# Side-chain replacements in a nanobody against a PepSY domain-containing protein

The target is a bacterial PepSY domain-containing protein.

Target sequence: MKVNLRTGSRLALMLLAICASASARDLGQDEALHLRQKGIIAPLEHLLGPALARYPGARLLDAELEEHKDRPVRYIYEIELLTVDGVVRELELDANTGELLKDKEDD

Starting nanobody, numbered sequentially along its chain: QLQLVESGGGLVQAGGSMRLSCAASGSISDSVMGWHRQAPGKQRELVAAINSVFAFYDDSVKGRFTISRDNTKNTVYLQMNSLKVEDTAVYYCARYSLEDLQFQAYWGQGTQVTVSS

Structure prediction before any mutation:
Amino acid sequence: MKVNLRTGSRLALMLLAICASASARDLGQDEALHLRQKGIIAPLEHLLGPALARYPGARLLDAELEEHKDRPVRYIYEIELLTVDGVVRELELDANTGELLKDKEDD
Amino acid sequence: QLQLVESGGGLVQAGGSMRLSCAASGSISDSVMGWHRQAPGKQRELVAAINSVFAFYDDSVKGRFTISRDNTKNTVYLQMNSLKVEDTAVYYCARYSLEDLQFQAYWGQGTQVTVSS
Repeated sequence: MKVNLRTGSRLALMLLAICASASARDLGQDEALHLRQKGIIAPLEHLLGPALARYPGARLLDAELEEHKDRPVRYIYEIELLTVDGVVRELELDANTGELLKDKEDD
Repeated sequence: QLQLVESGGGLVQAGGSMRLSCAASGSISDSVMGWHRQAPGKQRELVAAINSVFAFYDDSVKGRFTISRDNTKNTVYLQMNSLKVEDTAVYYCARYSLEDLQFQAYWGQGTQVTVSS
């Protein structure tokens, strides 16, 4: 499922460049709902705590749910945000627990 | 408007303990709540945050500080143990939210914590 907060964010799907792992893929809404009902993932707004607390004032640019079959954490929310300093950051959150797995400046 | 009032700060010797409280004027059950601190001449930095699922800590305080909440009292707590001089700062309670794609933080007035050697 893609939590697309920017209408027509076609380039977020292009994270085909991020398809460096052949086992990574974006999930559709039906799959995401199924995973939520099984308790495997949580709604993104319940998991944003680390991002919210770390980056007060930032703006959420994009969010996607991804499956990574070859990683210890299989389901990840990947989010982009624009900090008050004008820096775009890419964060990865464990889609079950909200643990912050990655936080890097986006080029 | 949710109002946040911190209390419990003061002077403590290094190695000591202190508990901060943050009383909210309304329900916090569904909120991400937390603590930031600002030392003199420094930027405000995250200390700890908590939602309905888990607590989250800055590395500098892991193992020493514990955040907790009592939803029936609309209160968030920060238990601070093994205090160090570098923990000296004004501590701010915060409610965090996402509003219209914007990460918002609503701050209390702050409470001073001073750790003496």

All structures and binding outcomes here are computed rather than measured.

## Design 1

The binder receives p.Phe56Asp in CDR2 and p.Leu101Gly in CDR3, and it scores below the starting design, which remains the running best. Phe56 rests against target Pro50, whereas Asp56 forms a salt bridge with target Arg54. Gly101 keeps the backbone hydrogen bond to target Leu60. Lost nonpolar contact or a more flexible CDR3 could account for the loss.

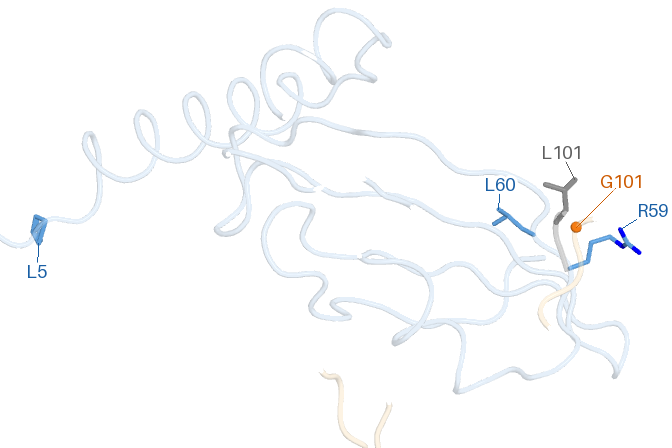
The p.Leu101Gly site, with the old side chain in gray, the new residue in orange and target Leu5, Arg59 and Leu60 in blue. These views use one predicted model apiece and draw its polar contacts as dashes; the text counts only contacts that most of the models share.

## Design 2

With p.Leu101Gly alone, predicted affinity falls sharply. Leu101 pairs its backbone with that of target Leu60, but the glycine variant cannot be placed reliably on the target. Glycine may loosen the loop that presents this bond. The contacts do not explain why the same replacement costs less alongside Asp56.

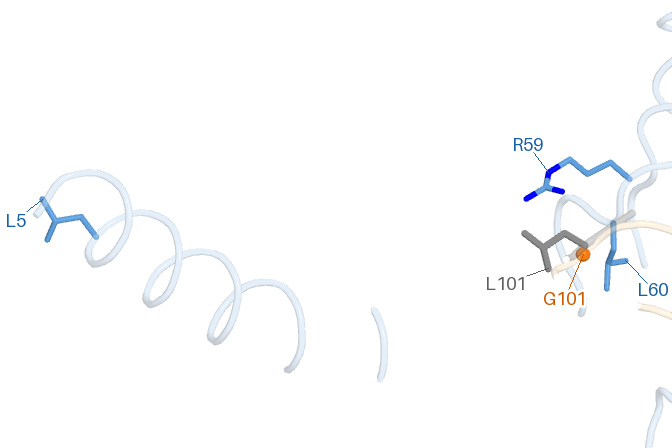
The p.Leu101Gly site with target Leu5, Arg59 and Leu60.

## Design 3

Combining p.Phe56Tyr in CDR2 with p.Gln102Asp in CDR3 gives a large predicted loss. Tyr56 only grazes target Pro50 and its surroundings, while position 102 trades a hydrogen bond to the backbone of target Gly57 for a salt bridge with target Arg59. Elsewhere, binder His36, Phe54 and Phe103 lose contacts with target Ala53, Pro50 and Tyr55, respectively. The new charge pair apparently cannot offset this wider loosening.

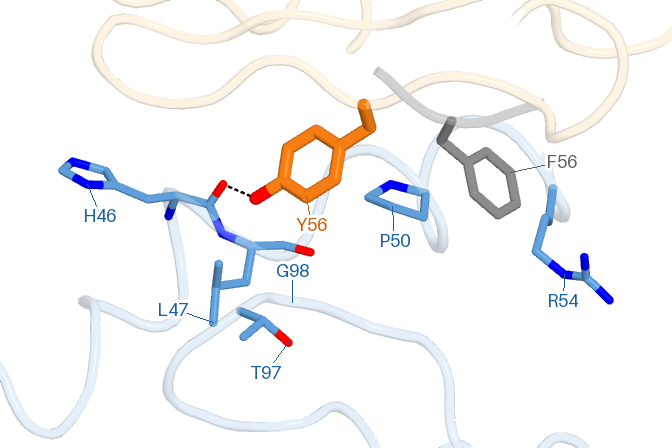
The p.Phe56Tyr site with target Leu47, Pro50, Thr97 and Gly98.

## Design 4

The CDR2 replacement p.Asn51Tyr leaves predicted affinity about the same and is not kept. Asn51 hydrogen-bonds to the backbone of target His46, whereas the tyrosine lies against that residue. Binder Phe54 also loses its packing with target Pro50 and Gly98, so gains and losses may roughly cancel.

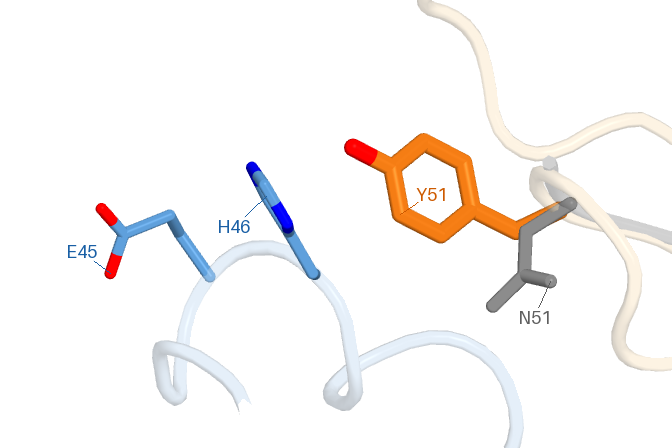
The p.Asn51Tyr site beside target Glu45 and His46.

## Design 5

After p.Tyr96Pro in CDR3, the design ranks far worse than the running best. Tyr96 covers target Leu52 and Ala53 on a helix, and with proline no dependable complex emerges. Proline removes the aromatic ring and restricts the backbone, either of which could unsettle the loop.

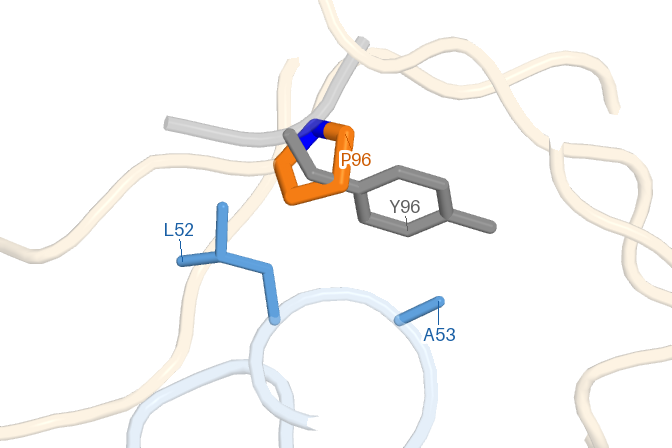
The p.Tyr96Pro variant laid onto the earlier pose, with target Leu52 and Ala53.

## Design 6

This design joins p.Val32Thr in CDR1 to p.Gln102Lys and p.Phe103Val in CDR3, and predicted affinity rises. All three replacements enter the running best.

Thr32, similar in shape to valine, stays against target Gly49. Lys102 leans on target Gly57 in place of the glutamine's hydrogen bond. Val103 gives up the ring's reach to target Ala51 and Leu81, keeps Leu52, Tyr55 and Ala58, and adds Pro56. Its backbone hydrogen bonds to target Gly57 and Ala58 persist.

Elsewhere, binder Val53 gains target His46 and binder Phe56 gains target Arg54 and Leu100, while binder Tyr96 leaves target Leu52. A β-branched valine may suit the extended backbone that pairs with the target strand, but no replacement can be credited alone.

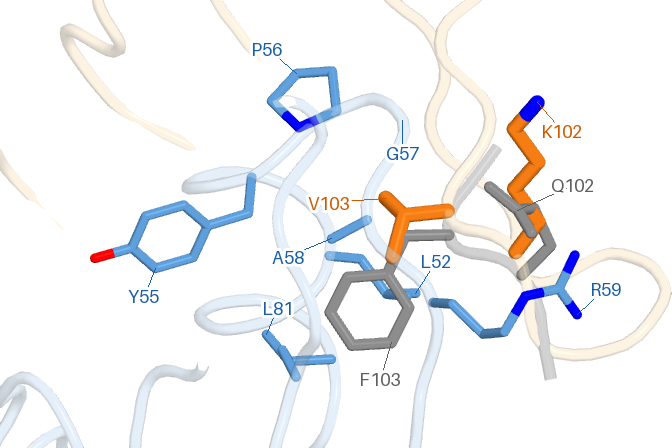
The p.Phe103Val and p.Gln102Lys sites with target Leu52, Tyr55 to Arg59, and Leu81.

## Design 7

Adding p.Ala49Ile and p.Val53Ile in CDR2 and p.Tyr96Phe in CDR3 makes predicted affinity decrease greatly. Ala49 scarcely reaches target Ala53, while Ile49 presses against target Gly49, Pro50 and Ala53. Ile53 retains target His46, and Phe96 meets target Leu52 as well as Ala53. However, binder Phe56 loses target Arg54, and binder Val103 loses target Tyr55. Extra bulk against the helix may disturb the fit nearby.

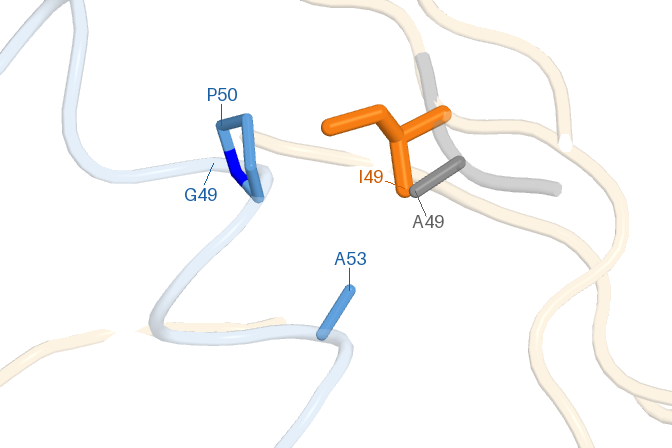
The p.Ala49Ile site facing target Gly49, Pro50 and Ala53.

## Design 8

With p.Ala49Ile and p.Phe56Leu in CDR2 and p.Asp100Gln in CDR3, the binder scores far below the running best. Beforehand, Phe56 touches target Arg54 and Leu100, and Asp100 makes a backbone hydrogen bond with target Arg59. The variant's placement is too uncertain to give new contacts. Ile49 is shared with design 7, which suggests crowding there without establishing it.

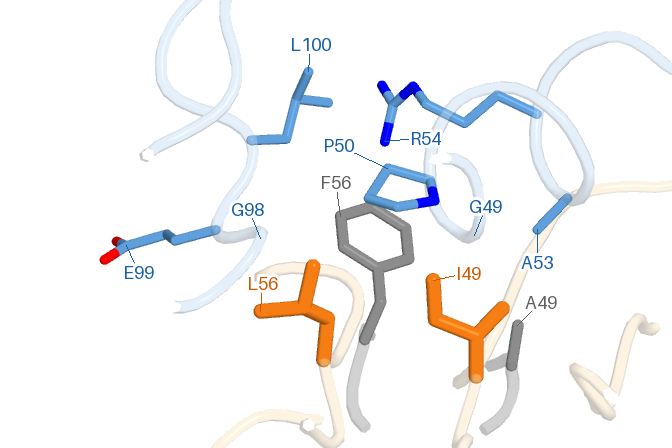
The p.Phe56Leu and p.Ala49Ile sites with target Pro50, Ala53, Arg54 and Leu100.

## Design 9

Together, p.Phe54Asn in CDR2 and p.Tyr96Trp in CDR3 bring a large predicted loss. In the running best, Phe54 spans target Pro50, Thr97 and Gly98, and Tyr96 sits on target Ala53. The variant finds no convincing position, perhaps because asparagine offers too little nonpolar surface or tryptophan needs too much room.

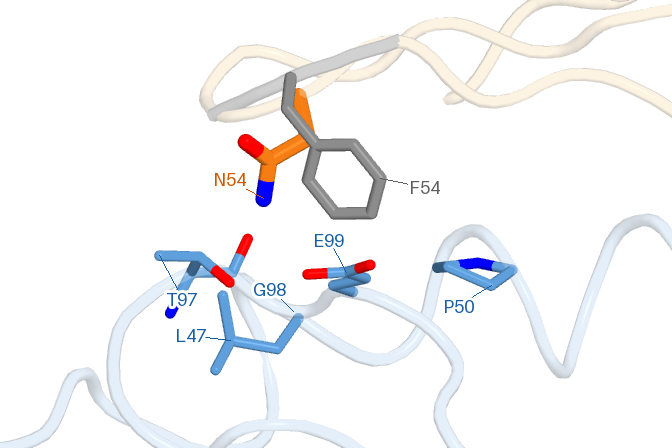
The p.Phe54Asn site, with the variant laid onto the earlier pose near target Pro50, Thr97 and Gly98.

## Design 10

The binder carrying p.Phe54Tyr in CDR2 with p.Leu98Trp and p.Leu101Glu in CDR3 ranks worse. Tyr54 keeps target Pro50 and Gly98 and adds a hydrogen bond to the backbone of target Leu47. Trp98 meets target Gly49 instead of Leu52 and Leu60. Glu101 preserves the backbone bond to target Leu60 but loses the leucine's packing there. Uncovering these target leucines plausibly outweighs the added bond.

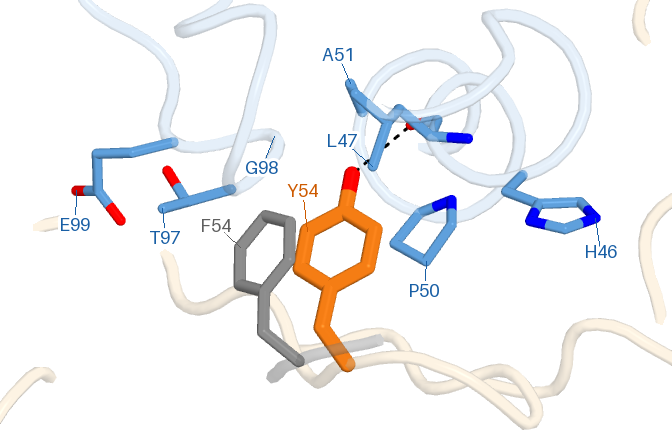
The p.Phe54Tyr site with target His46, Leu47, Pro50 and Gly98.

## Design 11

When p.Phe54His in CDR2 accompanies p.Leu101Tyr in CDR3, predicted affinity falls steeply. Tyr101 maintains the leucine's contacts with target Leu60, but the smaller, more polar His54 merely brushes target Thr97 and Glu99. Binder Val53, Phe56 and Ala105 also lose target His46, Leu100 and Pro56, respectively. The contacts point toward position 54, although its effect is not isolated.

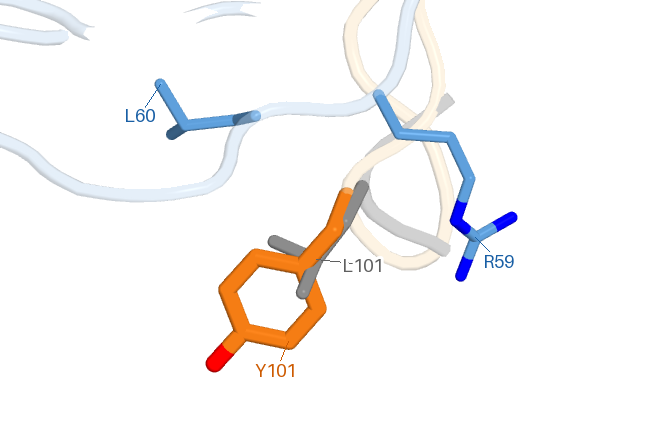
The p.Leu101Tyr site beside target Arg59 and Leu60.

## Design 12

Made alone, p.Phe56Leu in CDR2 yields a predicted gain and joins the running best. The phenylalanine lies against target Arg54 and Leu100, whereas leucine settles onto target Pro50 and Ala51. A compact, branched hydrophobic side chain seems to fit this helix surface better than a flat ring. The loss in design 8 therefore probably comes from its other replacements or from the combination.

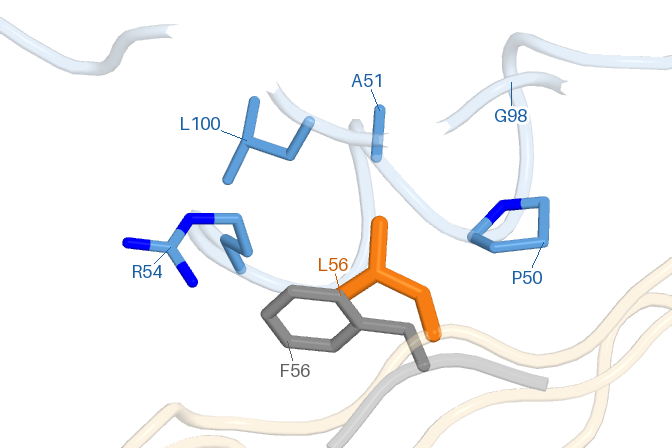
The p.Phe56Leu site with target Pro50, Ala51, Arg54 and Leu100.

## Design 13

Introducing p.Ala49Phe in CDR2 with p.Leu98Arg and p.Ala105Met in CDR3 makes the design rank far worse. In the running best, Ala49 touches target Pro50, Leu98 touches target Leu52 and Leu60, and Ala105 touches target Pro56. No trustworthy arrangement is found for the variant. Enlarging closely fitted alanines could be costly, as could placing a charge against leucines.

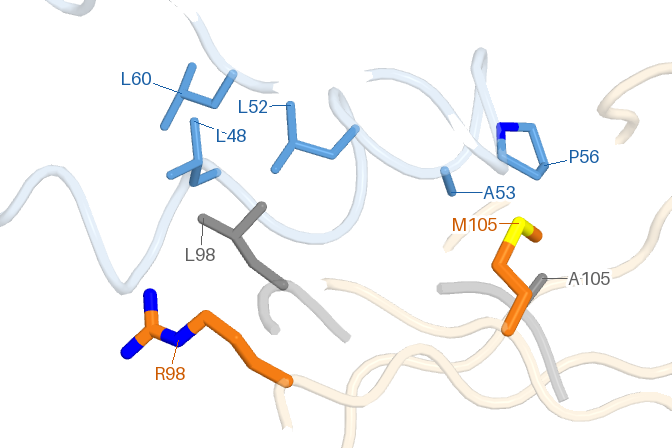
The p.Leu98Arg and p.Ala105Met sites, with the variant laid onto the earlier pose near target Leu52, Pro56 and Leu60.

## Design 14

With p.Thr32Val in CDR1 and p.Phe54Glu in CDR2, predicted affinity decreases sharply. Val32 keeps the threonine's contacts with target Gly49 and Pro50. Glu54, however, touches only target Thr97, whereas phenylalanine covers target Leu47, Pro50 and Gly98. A carboxylate is probably a poor match for this largely nonpolar patch.

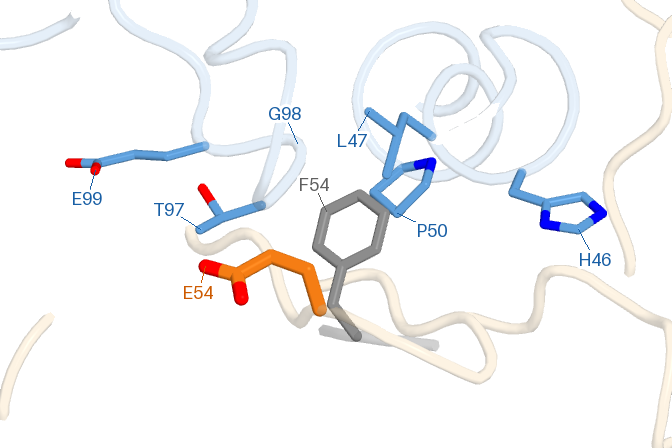
The p.Phe54Glu site with target Leu47, Pro50 and Thr97 to Glu99.

## Design 15

The combination of p.Ile50Val and p.Val53Ile in CDR2 with p.Tyr96Arg in CDR3 scores far below the running best. Before the change, Ile50 skims target Pro50, Val53 meets target His46 and Tyr96 meets target Ala53. Afterward, the binding geometry is unresolved. Arginine is the most drastic change chemically, but this design alone cannot assign the loss.

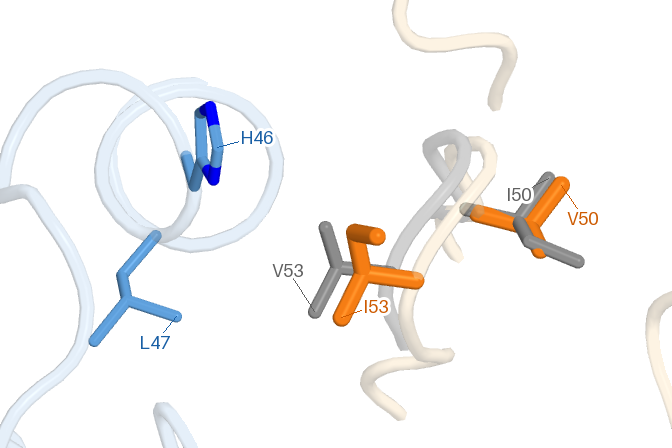
The p.Val53Ile and p.Ile50Val sites, with the variant laid onto the earlier pose near target His46 and Leu47.

## Design 16

Pairing p.Thr32Ser in CDR1 with p.Lys102Thr in CDR3 produces a large predicted loss. Ser32, lacking threonine's methyl group, keeps target Gly49 but loses Pro50. Thr102 still touches target Gly57. Binder Val53 and Leu98 lose target His46 and Leu52, respectively, while binder Leu101 gains packing with target Leu60. These modest shifts do not fully explain the size of the loss.

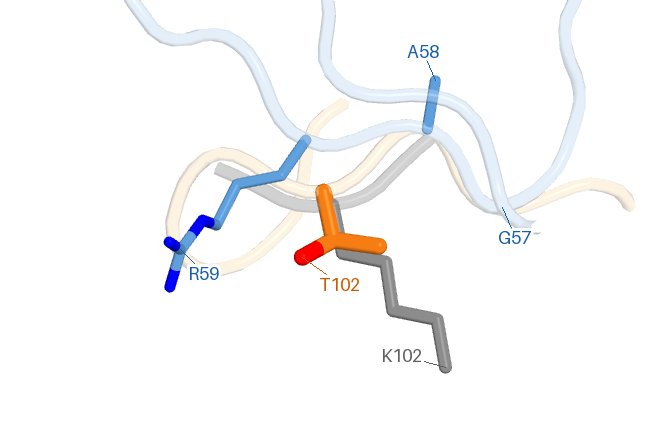
The p.Lys102Thr site along target Gly57, Ala58 and Arg59.

## Design 17

With p.Tyr96Arg as the only replacement, predicted affinity falls far below that of the running best. The CDR3 tyrosine rests on target Ala53, and the arginine variant has no reliable bound model. A flexible, charged side chain apparently cannot stand in for the ring. This replacement could by itself account for design 15.

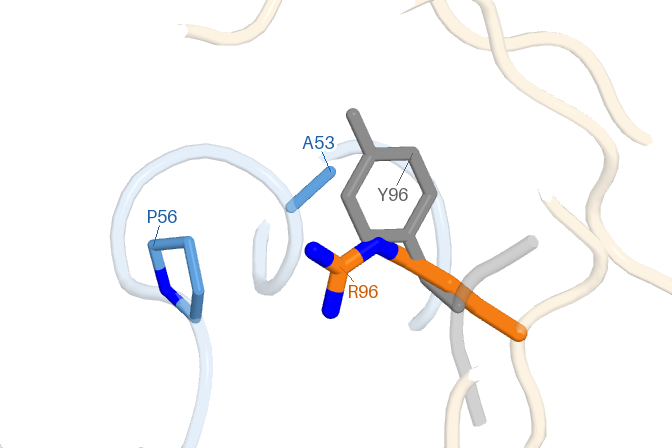
The p.Tyr96Arg site with target Ala53 and Pro56.

## Design 18

CDR2 receives p.Asn51Tyr and p.Phe54Tyr, and predicted affinity increases, so both are kept. Tyr51 exchanges a hydrogen bond to the backbone of target His46 for packing against that residue, and stays on target Pro50. Tyr54 retains target Leu47 but shifts from Pro50 and Gly98 to Ala42 and His46.

Binder Val53 loses target His46, while binder Leu56 adds target Arg54 and Leu100, and binder Asp58 forms a salt bridge with that arginine. Tyr51 is neutral in design 4 and Tyr54 is part of a loss in design 10, so the benefit may depend on their pairing or on the surrounding replacements.

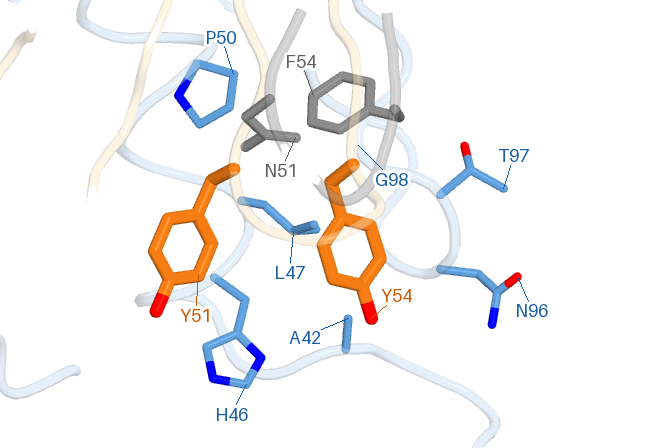
The p.Phe54Tyr and p.Asn51Tyr sites with target Ala42, His46, Leu47 and Pro50.

## The final design

Design 18 is the best overall. It ranks far better than the start, has a confidently predicted interface, and carries p.Val32Thr, p.Asn51Tyr, p.Phe54Tyr, p.Phe56Leu, p.Gln102Lys and p.Phe103Val.

Final sequence: QLQLVESGGGLVQAGGSMRLSCAASGSISDSTMGWHRQAPGKQRELVAAIYSVYALYDDSVKGRFTISRDNTKNTVYLQMNSLKVEDTAVYYCARYSLEDLKVQAYWGQGTQVTVSS

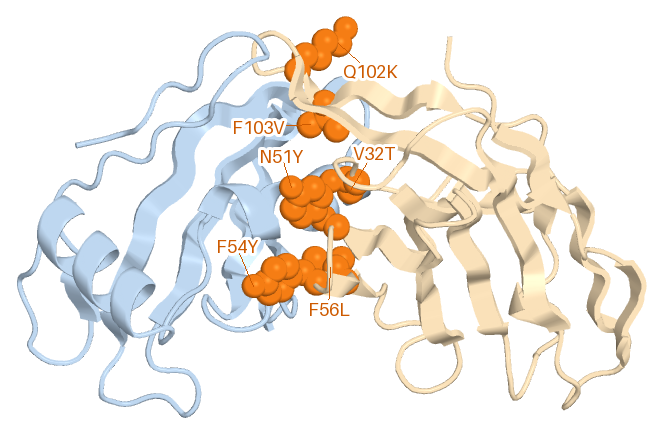
The final complex, with the target in pale blue, the binder in pale orange and side chains that differ from the start as orange spheres.

## What this target wants from a binder

The predictions favor close, mostly nonpolar coverage of the target helix from His46 to Arg54. On the binder, that means tyrosines together at 51 and 54, leucine at 56, threonine at 32, a small alanine at 49 and tyrosine at 96. In the final model, salt bridges from binder Asp58 and Lys62 to target Arg54 and Glu99, respectively, supplement this packing.

Along the target strand from Gly57 to Leu60, the predictions favor backbone pairing through binder Leu101 and Val103, with Lys102 between them. Binder Leu98 covers target Leu52 and Leu60, while binder His36, Ala105 and Trp107 surround target Pro56.

The clearest binder replacements to avoid are glycine at 101 and proline or arginine at 96, each a large predicted loss by itself. Combined replacements argue more tentatively against bulk at 49, against asparagine, histidine or glutamate at 54, and against giving up Leu98 or trading nonpolar packing for a salt bridge.